How does a small protein grip a surface where greasy patches lie among charges of both signs? Covering the nonpolar side chains sheds water favorably, but any charge buried along the way needs a partner. That is the problem posed by this site on bis(5'-nucleosyl)-tetraphosphatase (symmetrical) from Bacillota, and the binder is a nanobody.

Target sequence: MIDLARIEEALRCRLDDERLRHTRGVVDAAVAMARRWGADPEKARLAALLHDYAKGLPPERLLELGRRFGVIADPAEEAFPDLLHAPVGAELVREEGLARDPEVLAAIRWHTTGTPGMGLLEKVIWLADMIEPGRDFPGVEILRRLAERDLDEALLAGLDHTIAYVLRTGRLLHLGSVRTRNWLLAERRRAGKPWPVPAVSSAW

Starting nanobody: QVQLVESGGGLVQVGGSLRLSCVVSGSDVVFGDEGWYRQAPGKRREMVADIDYYGLIDYAGSVKGRFTISRDNAKKTSYLQMNNVKPEDTGVYYCRLILGGIYWGQGTQVTVSS

Predicted structure:
Amino acid sequence: MIDLARIEEALRCRLDDERLRHTRGVVDAAVAMARRWGADPEKARLAALLHDYAKGLPPERLLELGRRFGVIADPAEEAFPDLLHAPVGAELVREEGLARDPEVLAAIRWHTTGTPGMGLLEKVIWLADMIEPGRDFPGVEILRRLAERDLDEALLAGLDHTIAYVLRTGRLLHLGSVRTRNWLLAERRRAGKPWPVPAVSSAW
Amino acid sequence: QVQLVESGGGLVQVGGSLRLSCVVSGSDVVFGDEGWYRQAPGKRREMVADIDYYGLIDYAGSVKGRFTISRDNAKKTSYLQMNNVKPEDTGVYYCRLILGGIYWGQGTQVTVSS
């Protein structure tokens, strides 16, 4: 299939040293969570390695590629094209033959907003990007502990954290994040779980 | 016509503290990813701290635990609090904003002396 040497070469052409360090942190977190929660650790490694493949592309280039691939789905992405790095990255990874597994490609595509109905690998990658060891923002330790106990509760808390930050700072809110957050909450209610207490970090 | 202006640089003793500021101005400023970078003489510009659209913060390993990035939305200002500075922290510090384009400030010099 695809060997790691080819992937590492492609990453070095795309990512600077700081982004590569982050990527390694995401790989570590994703593999650990995959093992804990029963996702395929090798798929987690591959998706984590490639999740930021389009990060660092100029905003005008992301917008051009987003139009070409037909993946622009929200006005927030036009105002801040860097939000396209996930869907554009998935299309570039597929087009360049770096990964072919639809599960891996979906984990890359949805690693920022999530999507309703997202599977285990997608949840693992979304959360690994947020809590990898290099992250140091208010509330991250709470999220790390939640991720060890309940993946879906950690994902819901993570989505709430990002939504609250966007609202507090007056930025455009990508509706995909809202749809994912509401889907998780509805699934929790359908499963008979209690309505979650506020899990938002008081540090925000 | 987004403009970024850094300030707060200067001379600081080893182990001391300094706070850098980056004021963002322009007619249609919508905040996105914000970061602080630094460049020592003869070296490449390196990331120091980054805060993304969703408030996720990442630091270079060499500054984690010592530096803090933060933001005041009302003042449209990004801050880099530098504590327990070391000689290797010497360099020109730049703020960077990613929005509809990539914008850089002119830089502010930080010099750590023993």

All structures here are modelled, so read every effect on binding as a prediction rather than a measurement. Numbering runs sequentially along each chain, with no antibody scheme. Swapped residues always belong to the binder, and their contact partners to the target. Each mutant is built from and compared with the current lead, initially the starting nanobody.

What follows from p.Phe31Leu, p.Tyr53Trp, p.Leu56Val and p.Gly101Leu? In CDR2, Tyr53 nestles among target Phe80, Leu83, Val166 and Arg171, while Leu56 lies against Met130, Arg135 and Phe137. The Phe31 backbone in CDR1 hydrogen-bonds to Arg171, and Gly101 in CDR3 grazes Pro59.

Result: Predicted binding is greatly reduced, and no reliable pose emerges. Tryptophan may crowd the tyrosine's pocket and valine may fall short of its partners, but neither effect is isolated.

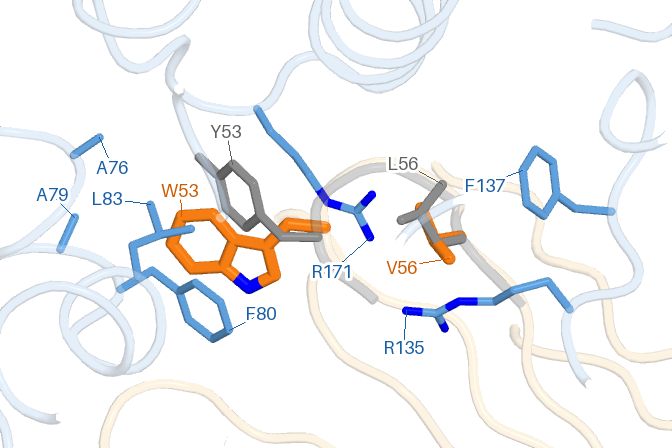
Swaps p.Tyr53Trp and p.Leu56Val laid onto the earlier pose, with old side chains gray, new ones orange, and target residues, including Phe80, Leu83 and Phe137, blue. Throughout, dashed lines are the polar contacts of just the one model drawn; a bond that most other predictions lack is treated as absent in the text.

How do p.Tyr53His and p.Gly55Lys fare? Tyr53 also hydrogen-bonds to the target's Leu172 backbone, and nearby Gly55 brushes Phe137 and Tyr165.

Result: The pair is predicted to be strongly deleterious, leaving the binder's placement uncertain. Histidine probably cannot match tyrosine's reach, and lysine adds bulk and charge beside aromatic rings.

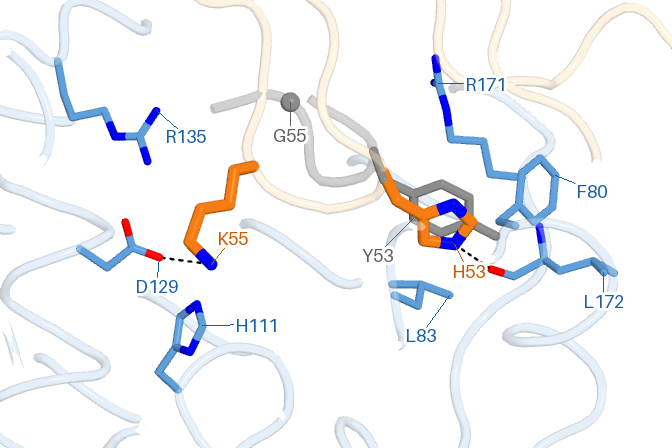
Swaps p.Tyr53His and p.Gly55Lys with target Phe80, Leu83, Arg135, Arg171 and Leu172.

What about p.Val29Glu with p.Asp58Asn? Val29 in CDR1 has no lasting contact. Asp58 in CDR2 forms a salt bridge with target Arg21 but sits near the equally negative Glu132.

Result: Predicted binding is improved, and this mutant becomes the current lead. Asn58 hydrogen-bonds to Glu132, Arg135 and the Gly134 backbone, while binder Asp50 gains a salt bridge with Arg19. Since Glu29 finds no steady partner, the likelier cause is the neutral amide turning a repulsion into a hydrogen bond.

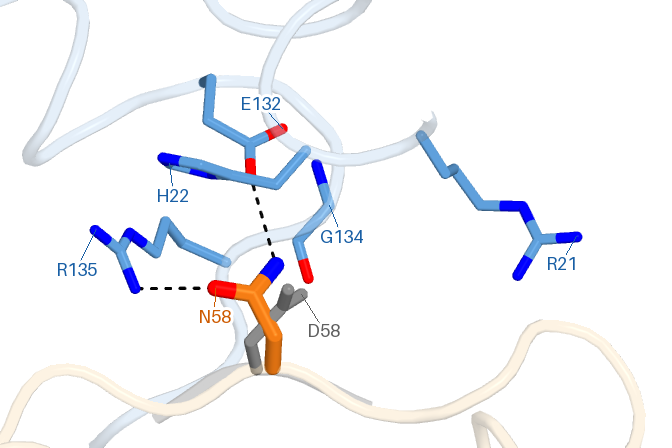
Swap p.Asp58Asn with target Arg21, Glu132, Gly134 and Arg135.

What happens in CDR3 with p.Gly100Gln and p.Gly101Thr? Both glycines skim target Pro59, and Gly100 also skims Ala79.

Result: The mutant scores above the current lead and replaces it. Thr101 hydrogen-bonds to Glu60, whereas Gln100 makes only glancing contacts. The new bond may help, as may a less floppy loop.

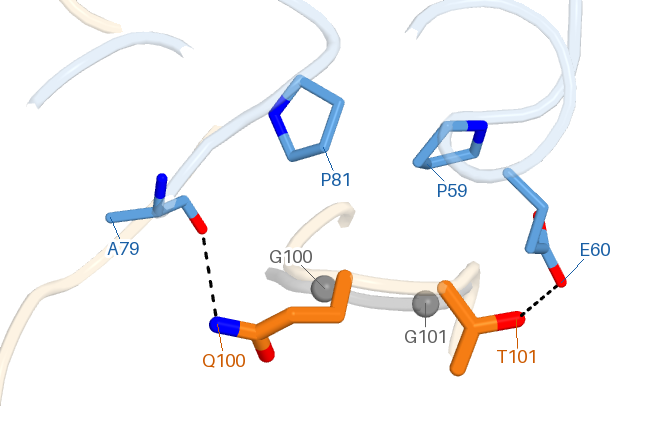
Swaps p.Gly100Gln and p.Gly101Thr with target Pro59, Glu60, Ala79 and Pro81.

How does CDR2 respond to p.Asp52Glu and p.Tyr54Phe? Asp52 only just reaches target Arg135 and Tyr165, and Tyr54 rests on Leu83, Thr162 and Val166.

Result: Predicted binding is essentially unchanged, so neither swap is kept. Phe54 retains the ring's contacts and Glu52 forms salt bridges with Arg19 and Arg135, but binder Asn58 loses its hydrogen bonds. Gains and losses may cancel.

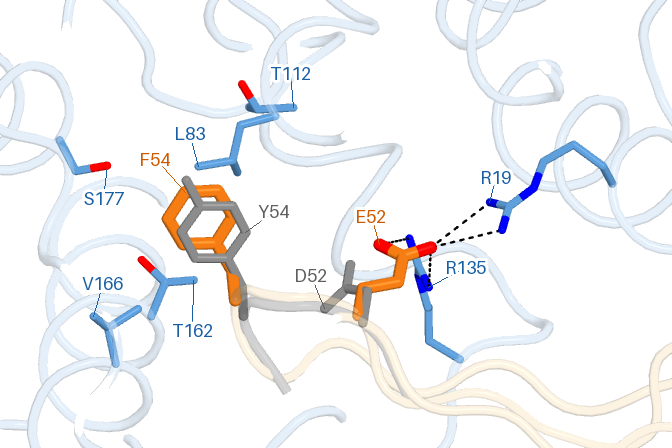
Swaps p.Tyr54Phe and p.Asp52Glu with target Arg19, Leu83, Arg135, Thr162 and Val166.

What is the effect of p.Asp52Asn, p.Tyr53Lys, p.Tyr59Ile and p.Leu99Ile? Asp52 lies at the edge of target Arg135, Tyr53 fills its pocket, Tyr59 in CDR2 covers Asp136, and Leu99 in CDR3 meets Phe80.

Result: The calculation strongly disfavors this mutant. Lys53 pairs with Asp82, but approaches the target's positive Lys55 and lacks the bond to Leu172. The other new side chains make only faint contact. A salt bridge seems poor compensation for the lost rings.

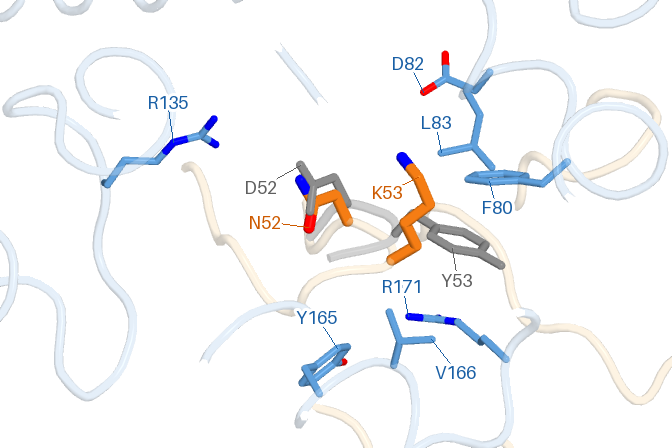
Swaps p.Tyr53Lys and p.Asp52Asn with target Phe80, Asp82, Leu83, Tyr165 and Arg171.

Where do p.Val30Pro, p.Leu56Asp, p.Thr101Arg and p.Ile102Ser leave the design? Val30 grazes target Arg171, Leu56 covers the Met130 and Phe137 patch, Thr101 bonds to Glu60, and Ile102 leans on Pro59.

Result: It scores below the current lead and adopts a different pose. Asp56 pairs with Arg19 and Arg135, while the other three have no stable contact. Giving up two nonpolar contacts plausibly outweighs the new charge pairs.

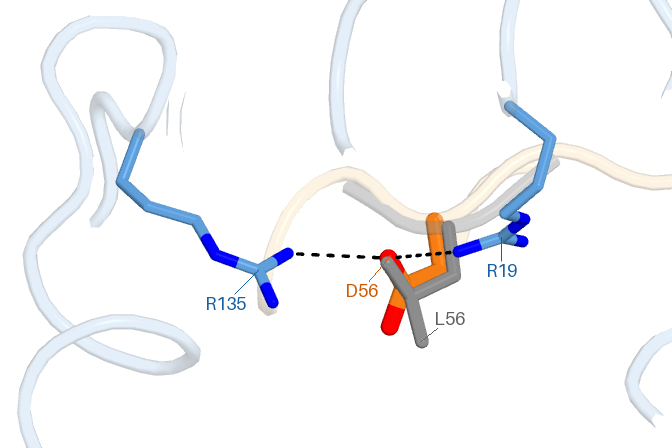
Swap p.Leu56Asp with target Arg19 and Arg135, the old binder laid onto the new pose.

What do p.Asp33Tyr and p.Thr101His do? Asp33 in CDR1 forms a salt bridge with target Lys55, close to the like-charged Asp82. Thr101 bonds to Glu60.

Result: They are predicted to diminish binding sharply. Tyr33 lies against Lys55 and hydrogen-bonds to Arg19, and His101 keeps the Glu60 bond. These contacts do not explain so large a drop, though added bulk is a possible cause.

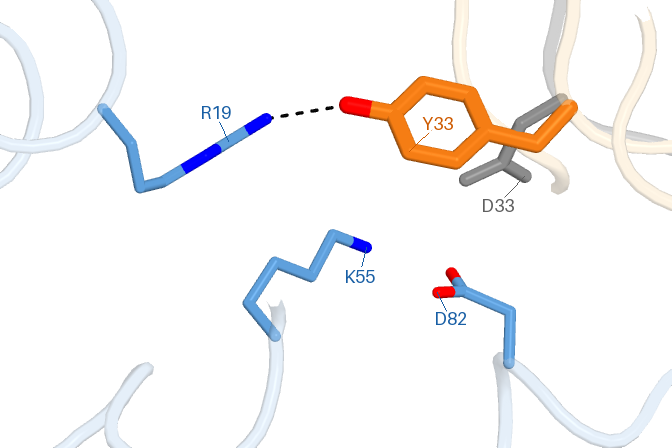
Swap p.Asp33Tyr with target Arg19, Lys55 and Asp82.

How about p.Phe31Arg, p.Gly32Thr, p.Gln100Pro and p.Ile102Thr? The first two positions bond to target Arg171 through their backbones, Gln100 lightly meets the surface around Pro81, and Ile102 rests on Pro59.

Result: Predicted binding is much reduced. The backbone bonds survive and Thr32 reaches Phe80, but Thr102 leaves Pro59. Binder Asp33, Asn58 and Leu99 also lose their links to Lys55, Gly134 and Phe80, respectively. Proline may distort CDR3, although the losses are too scattered to assign.

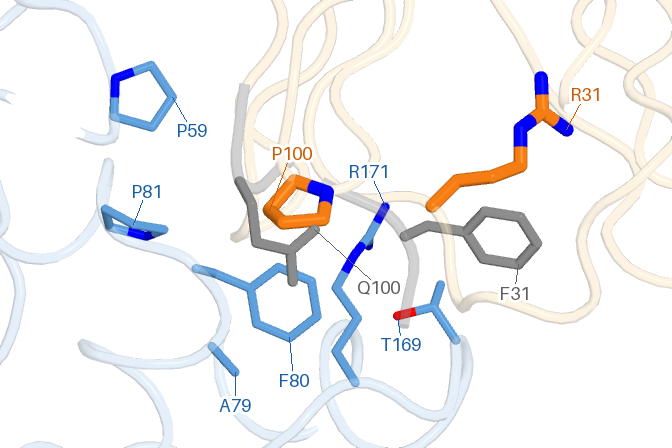
Swaps p.Gln100Pro and p.Phe31Arg with target Pro59, Phe80, Pro81 and Arg171.

What comes of p.Asp33Val, p.Asp52Glu, p.Ile57Val and p.Tyr59Phe? Asp33 sits by target Lys55 and Asp82, and Asp52 scarcely reaches Arg135. Ile57 touches Phe137 and shares a backbone hydrogen bond with Asp136, which Tyr59 covers.

Result: The set is predicted to boost binding greatly, and all four swaps enter the current lead. Glu52 bridges Arg19 and Arg135, despite nearby target Asp129. Val57 keeps the old contacts and adds Trp204, Phe59 stays on Asp136, and Val33 has no steady partner. Glutamate's longer reach and the removal of a charge near Asp82 may both help. Because p.Asp52Glu also appears in a neutral mutant, its value may depend on its neighbors.

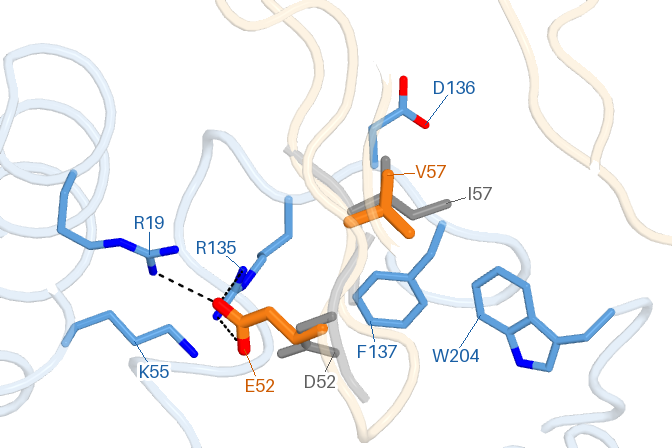
Swaps p.Ile57Val and p.Asp52Glu with target Arg19, Arg135, Asp136, Phe137 and Trp204.

How do p.Phe59Ile and p.Leu97Arg compare? Phe59 lies over target Asp136, and Leu97 in CDR3 brushes Arg171.

Result: This mutant scores far below the current lead. Neither new side chain holds a contact, the pose shifts, and binder Asn58 loses its bonds to Glu132 and Gly134. A flat ring at 59 may brace this edge, and arginine may be unwelcome near target Arg171.

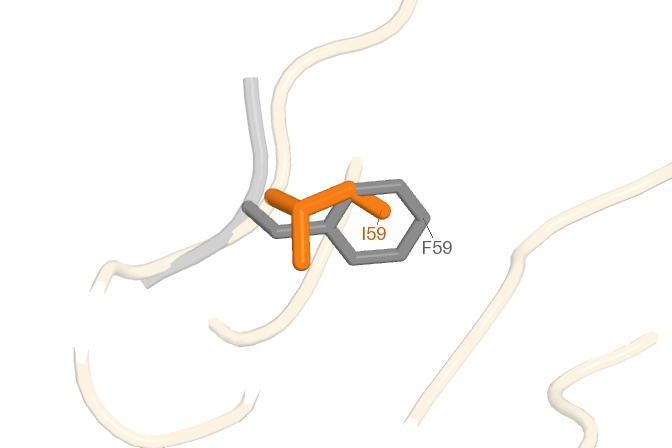
Swap p.Phe59Ile, the old binder laid onto the new pose, with no target residue close enough to draw.

What changes with p.Ile51Thr and p.Val57Asn in CDR2? Ile51 skims target Tyr165. Val57 sits against Phe137 and Trp204, with its backbone bonded to Asp136.

Result: The swaps are predicted to be deleterious. Thr51 has no steady partner, and Asn57 loses both the snug fit and the backbone bond. Binder Leu56 gains a backbone bond to Arg135, but Asn58 again parts from Glu132 and Gly134. A polar amide probably suits the aromatic patch poorly.

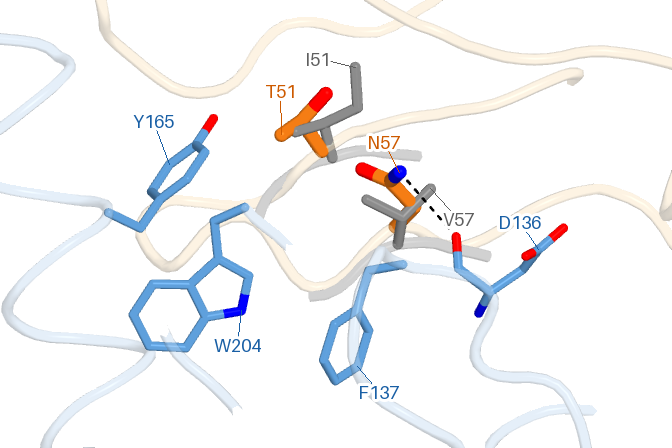
Swaps p.Val57Asn and p.Ile51Thr with target Asp136, Phe137, Tyr165 and Trp204.

How does CDR3 take p.Ile98Tyr and p.Gln100Met? Ile98 contacts target Pro59. In the current lead, Gln100 rests on Pro81 and hydrogen-bonds to the Glu78 backbone.

Result: The pair is disfavored by the calculation. Tyr98 spreads over Pro58, Pro59 and Asp82 and bonds to the Leu57 backbone, while Met100 keeps Pro81 but loses the Glu78 bond. Binder Arg71 also leaves Thr169. These losses may outweigh tyrosine's wider footprint.

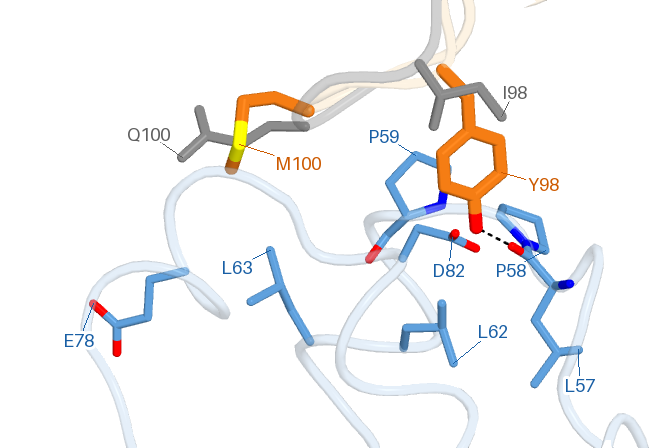
Swaps p.Gln100Met and p.Ile98Tyr with target Leu57, Pro58, Pro59, Glu78 and Asp82.

What should be expected of p.Glu52Trp with p.Thr101Phe? Glu52 pairs with target Arg19 and Arg135, while Thr101 now only grazes Pro59 and Glu60.

Result: Predicted binding is severely reduced, with no dependable pose. A bulky, uncharged ring between two arginines is the likelier culprit, though Phe101 may contribute.

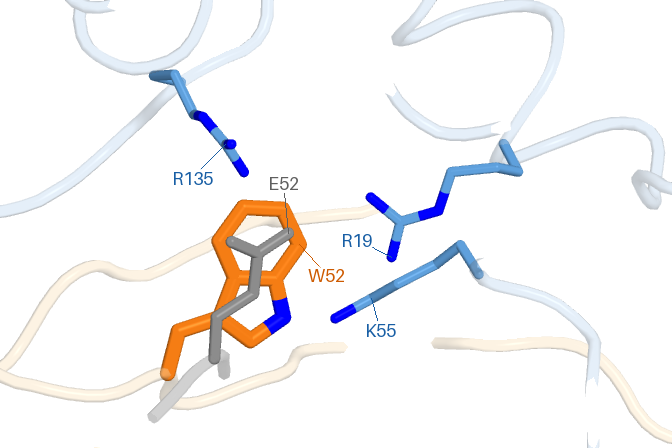
Swap p.Glu52Trp laid onto the earlier pose, with target Arg19, Lys55 and Arg135.

What follows from p.Glu34Met and p.Asn58Asp? Glu34 in CDR1 forms a salt bridge with target Arg171, and Asn58 bonds to Glu132, Gly134 and Arg135.

Result: The calculation heavily disfavors the mutant and cannot place it with confidence. Methionine cannot form the salt bridge, and aspartate presumably restores the repulsion from Glu132. The starting nanobody docks with Asp58, which suggests that losing Glu34 matters too.

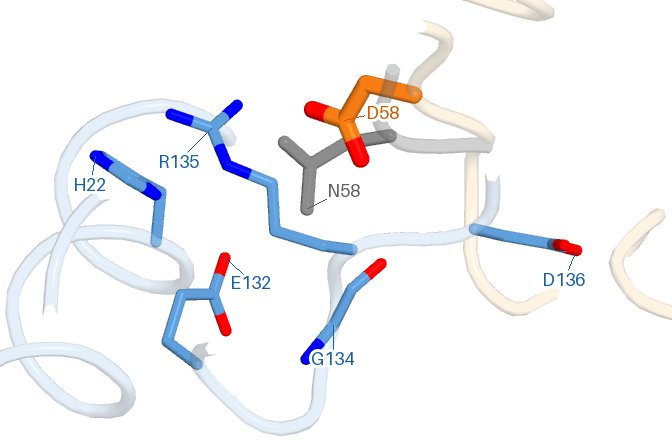
Swap p.Asn58Asp laid onto the earlier pose, with target Glu132, Gly134 and Arg135.

How do p.Glu34Trp, p.Tyr53Val, p.Ile98Asn and p.Thr101Leu fare together? Glu34 pairs with target Arg171, and Tyr53 now bonds from its pocket to the backbones of both Leu172 and His174. Ile98 rests on Pro59, which Thr101 brushes.

Result: They are predicted to be highly deleterious, and no trustworthy pose is found. Removing a salt bridge, a pocket-filling ring and a nonpolar contact at once is probably too costly, but the share of each is unknown.

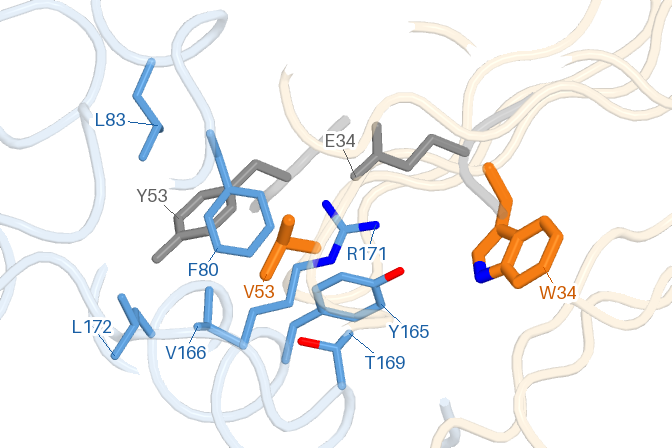
Swaps p.Tyr53Val and p.Glu34Trp laid onto the earlier pose, with target Phe80, Leu83, Val166, Arg171 and Leu172.

What if p.Val57Ile and p.Phe59Tyr restore two starting residues? Val57 touches target Phe137 and Trp204, and both positions contact Asp136.

Result: Predicted binding is reduced. The Asp136 and Phe137 contacts persist, but Ile57 misses Trp204 and binder Asn58 loses its bonds to Glu132 and Gly134. Valine and phenylalanine therefore appear to help as a pair, perhaps by seating this strand more precisely.

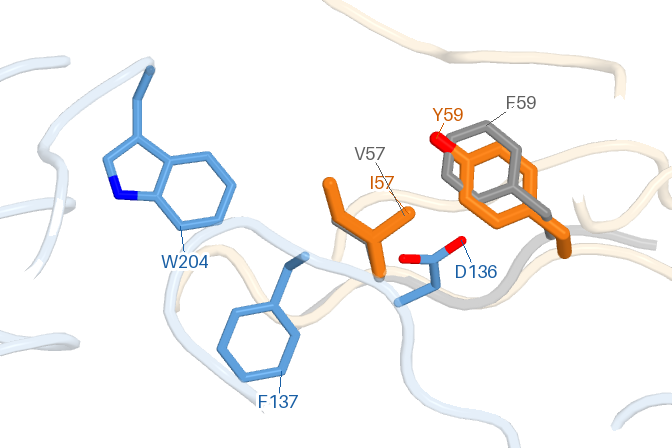
Swaps p.Val57Ile and p.Phe59Tyr with target Asp136, Phe137 and Trp204.

What is the effect of p.Phe31Tyr and p.Ile102Val? Phe31 now just skims target Thr169, and Ile102 leans on Pro59.

Result: The pair is predicted to be roughly neutral, and the current lead stays. Tyr31 meets Gly170, Val102 still covers Pro59, and binder Tyr54 settles against Ser177. Both swaps seem conservative enough to preserve the fit.

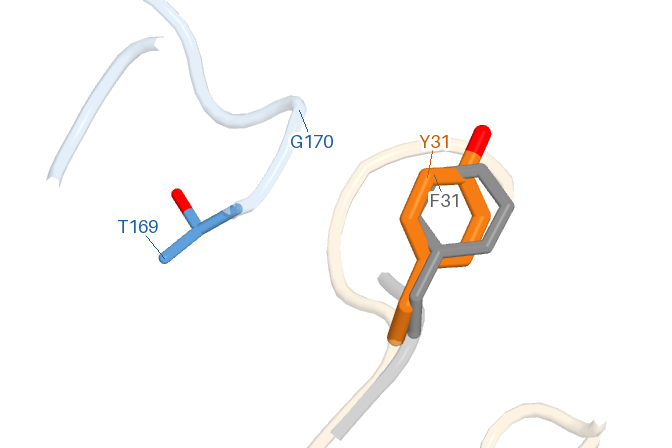
Swap p.Phe31Tyr with target Thr169 and Gly170.

The best design overall carries p.Val29Glu, p.Asp33Val, p.Asp52Glu, p.Ile57Val, p.Asp58Asn, p.Tyr59Phe, p.Gly100Gln and p.Gly101Thr. Its predicted binding is greatly improved over the start, and its interface is modelled with confidence.

Final sequence: QVQLVESGGGLVQVGGSLRLSCVVSGSDEVFGVEGWYRQAPGKRREMVADIEYYGLVNFAGSVKGRFTISRDNAKKTSYLQMNNVKPEDTGVYYCRLILQTIYWGQGTQVTVSS

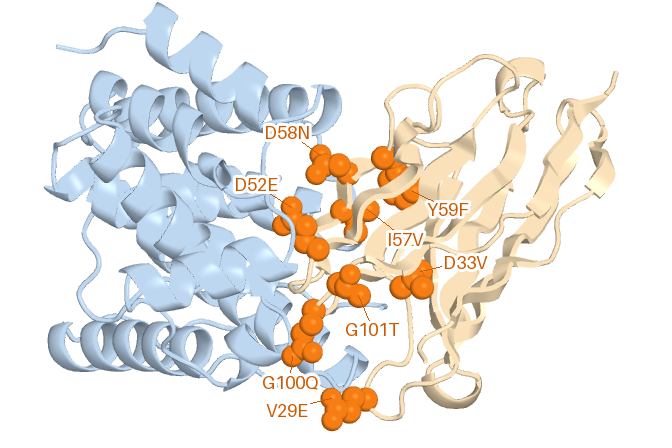
The whole final complex, with the target pale blue, the binder pale orange, and side chains that differ from the start as orange spheres.

The predictions favor a binder whose CDR2 carries most of the interface. It offers tyrosine at 53 to the pocket of target Phe80, Leu83, Val166 and Arg171, an aromatic ring at 54, and leucine at 56 and valine at 57 for the patch around Phe137. Asparagine at 58 bonds to target Glu132, and phenylalanine at 59 covers Asp136. Acids at binder positions 34, 50 and 52 meet the target's arginines. CDR3 adds aliphatic side chains at 98, 99 and 102 against target Pro59 and Phe80, and glutamine at 100 for the Glu78 backbone.

The calculations disfavor mutants that replace binder Tyr53, put polar residues at 56 or 57, place an acid at 58, remove the ring at 59, or strip the charge from 34 or 52. Since every mutant combines swaps, these preferences are inferences. Together they suggest that a new contact is worth adding only if the existing packing and hydrogen bonds survive.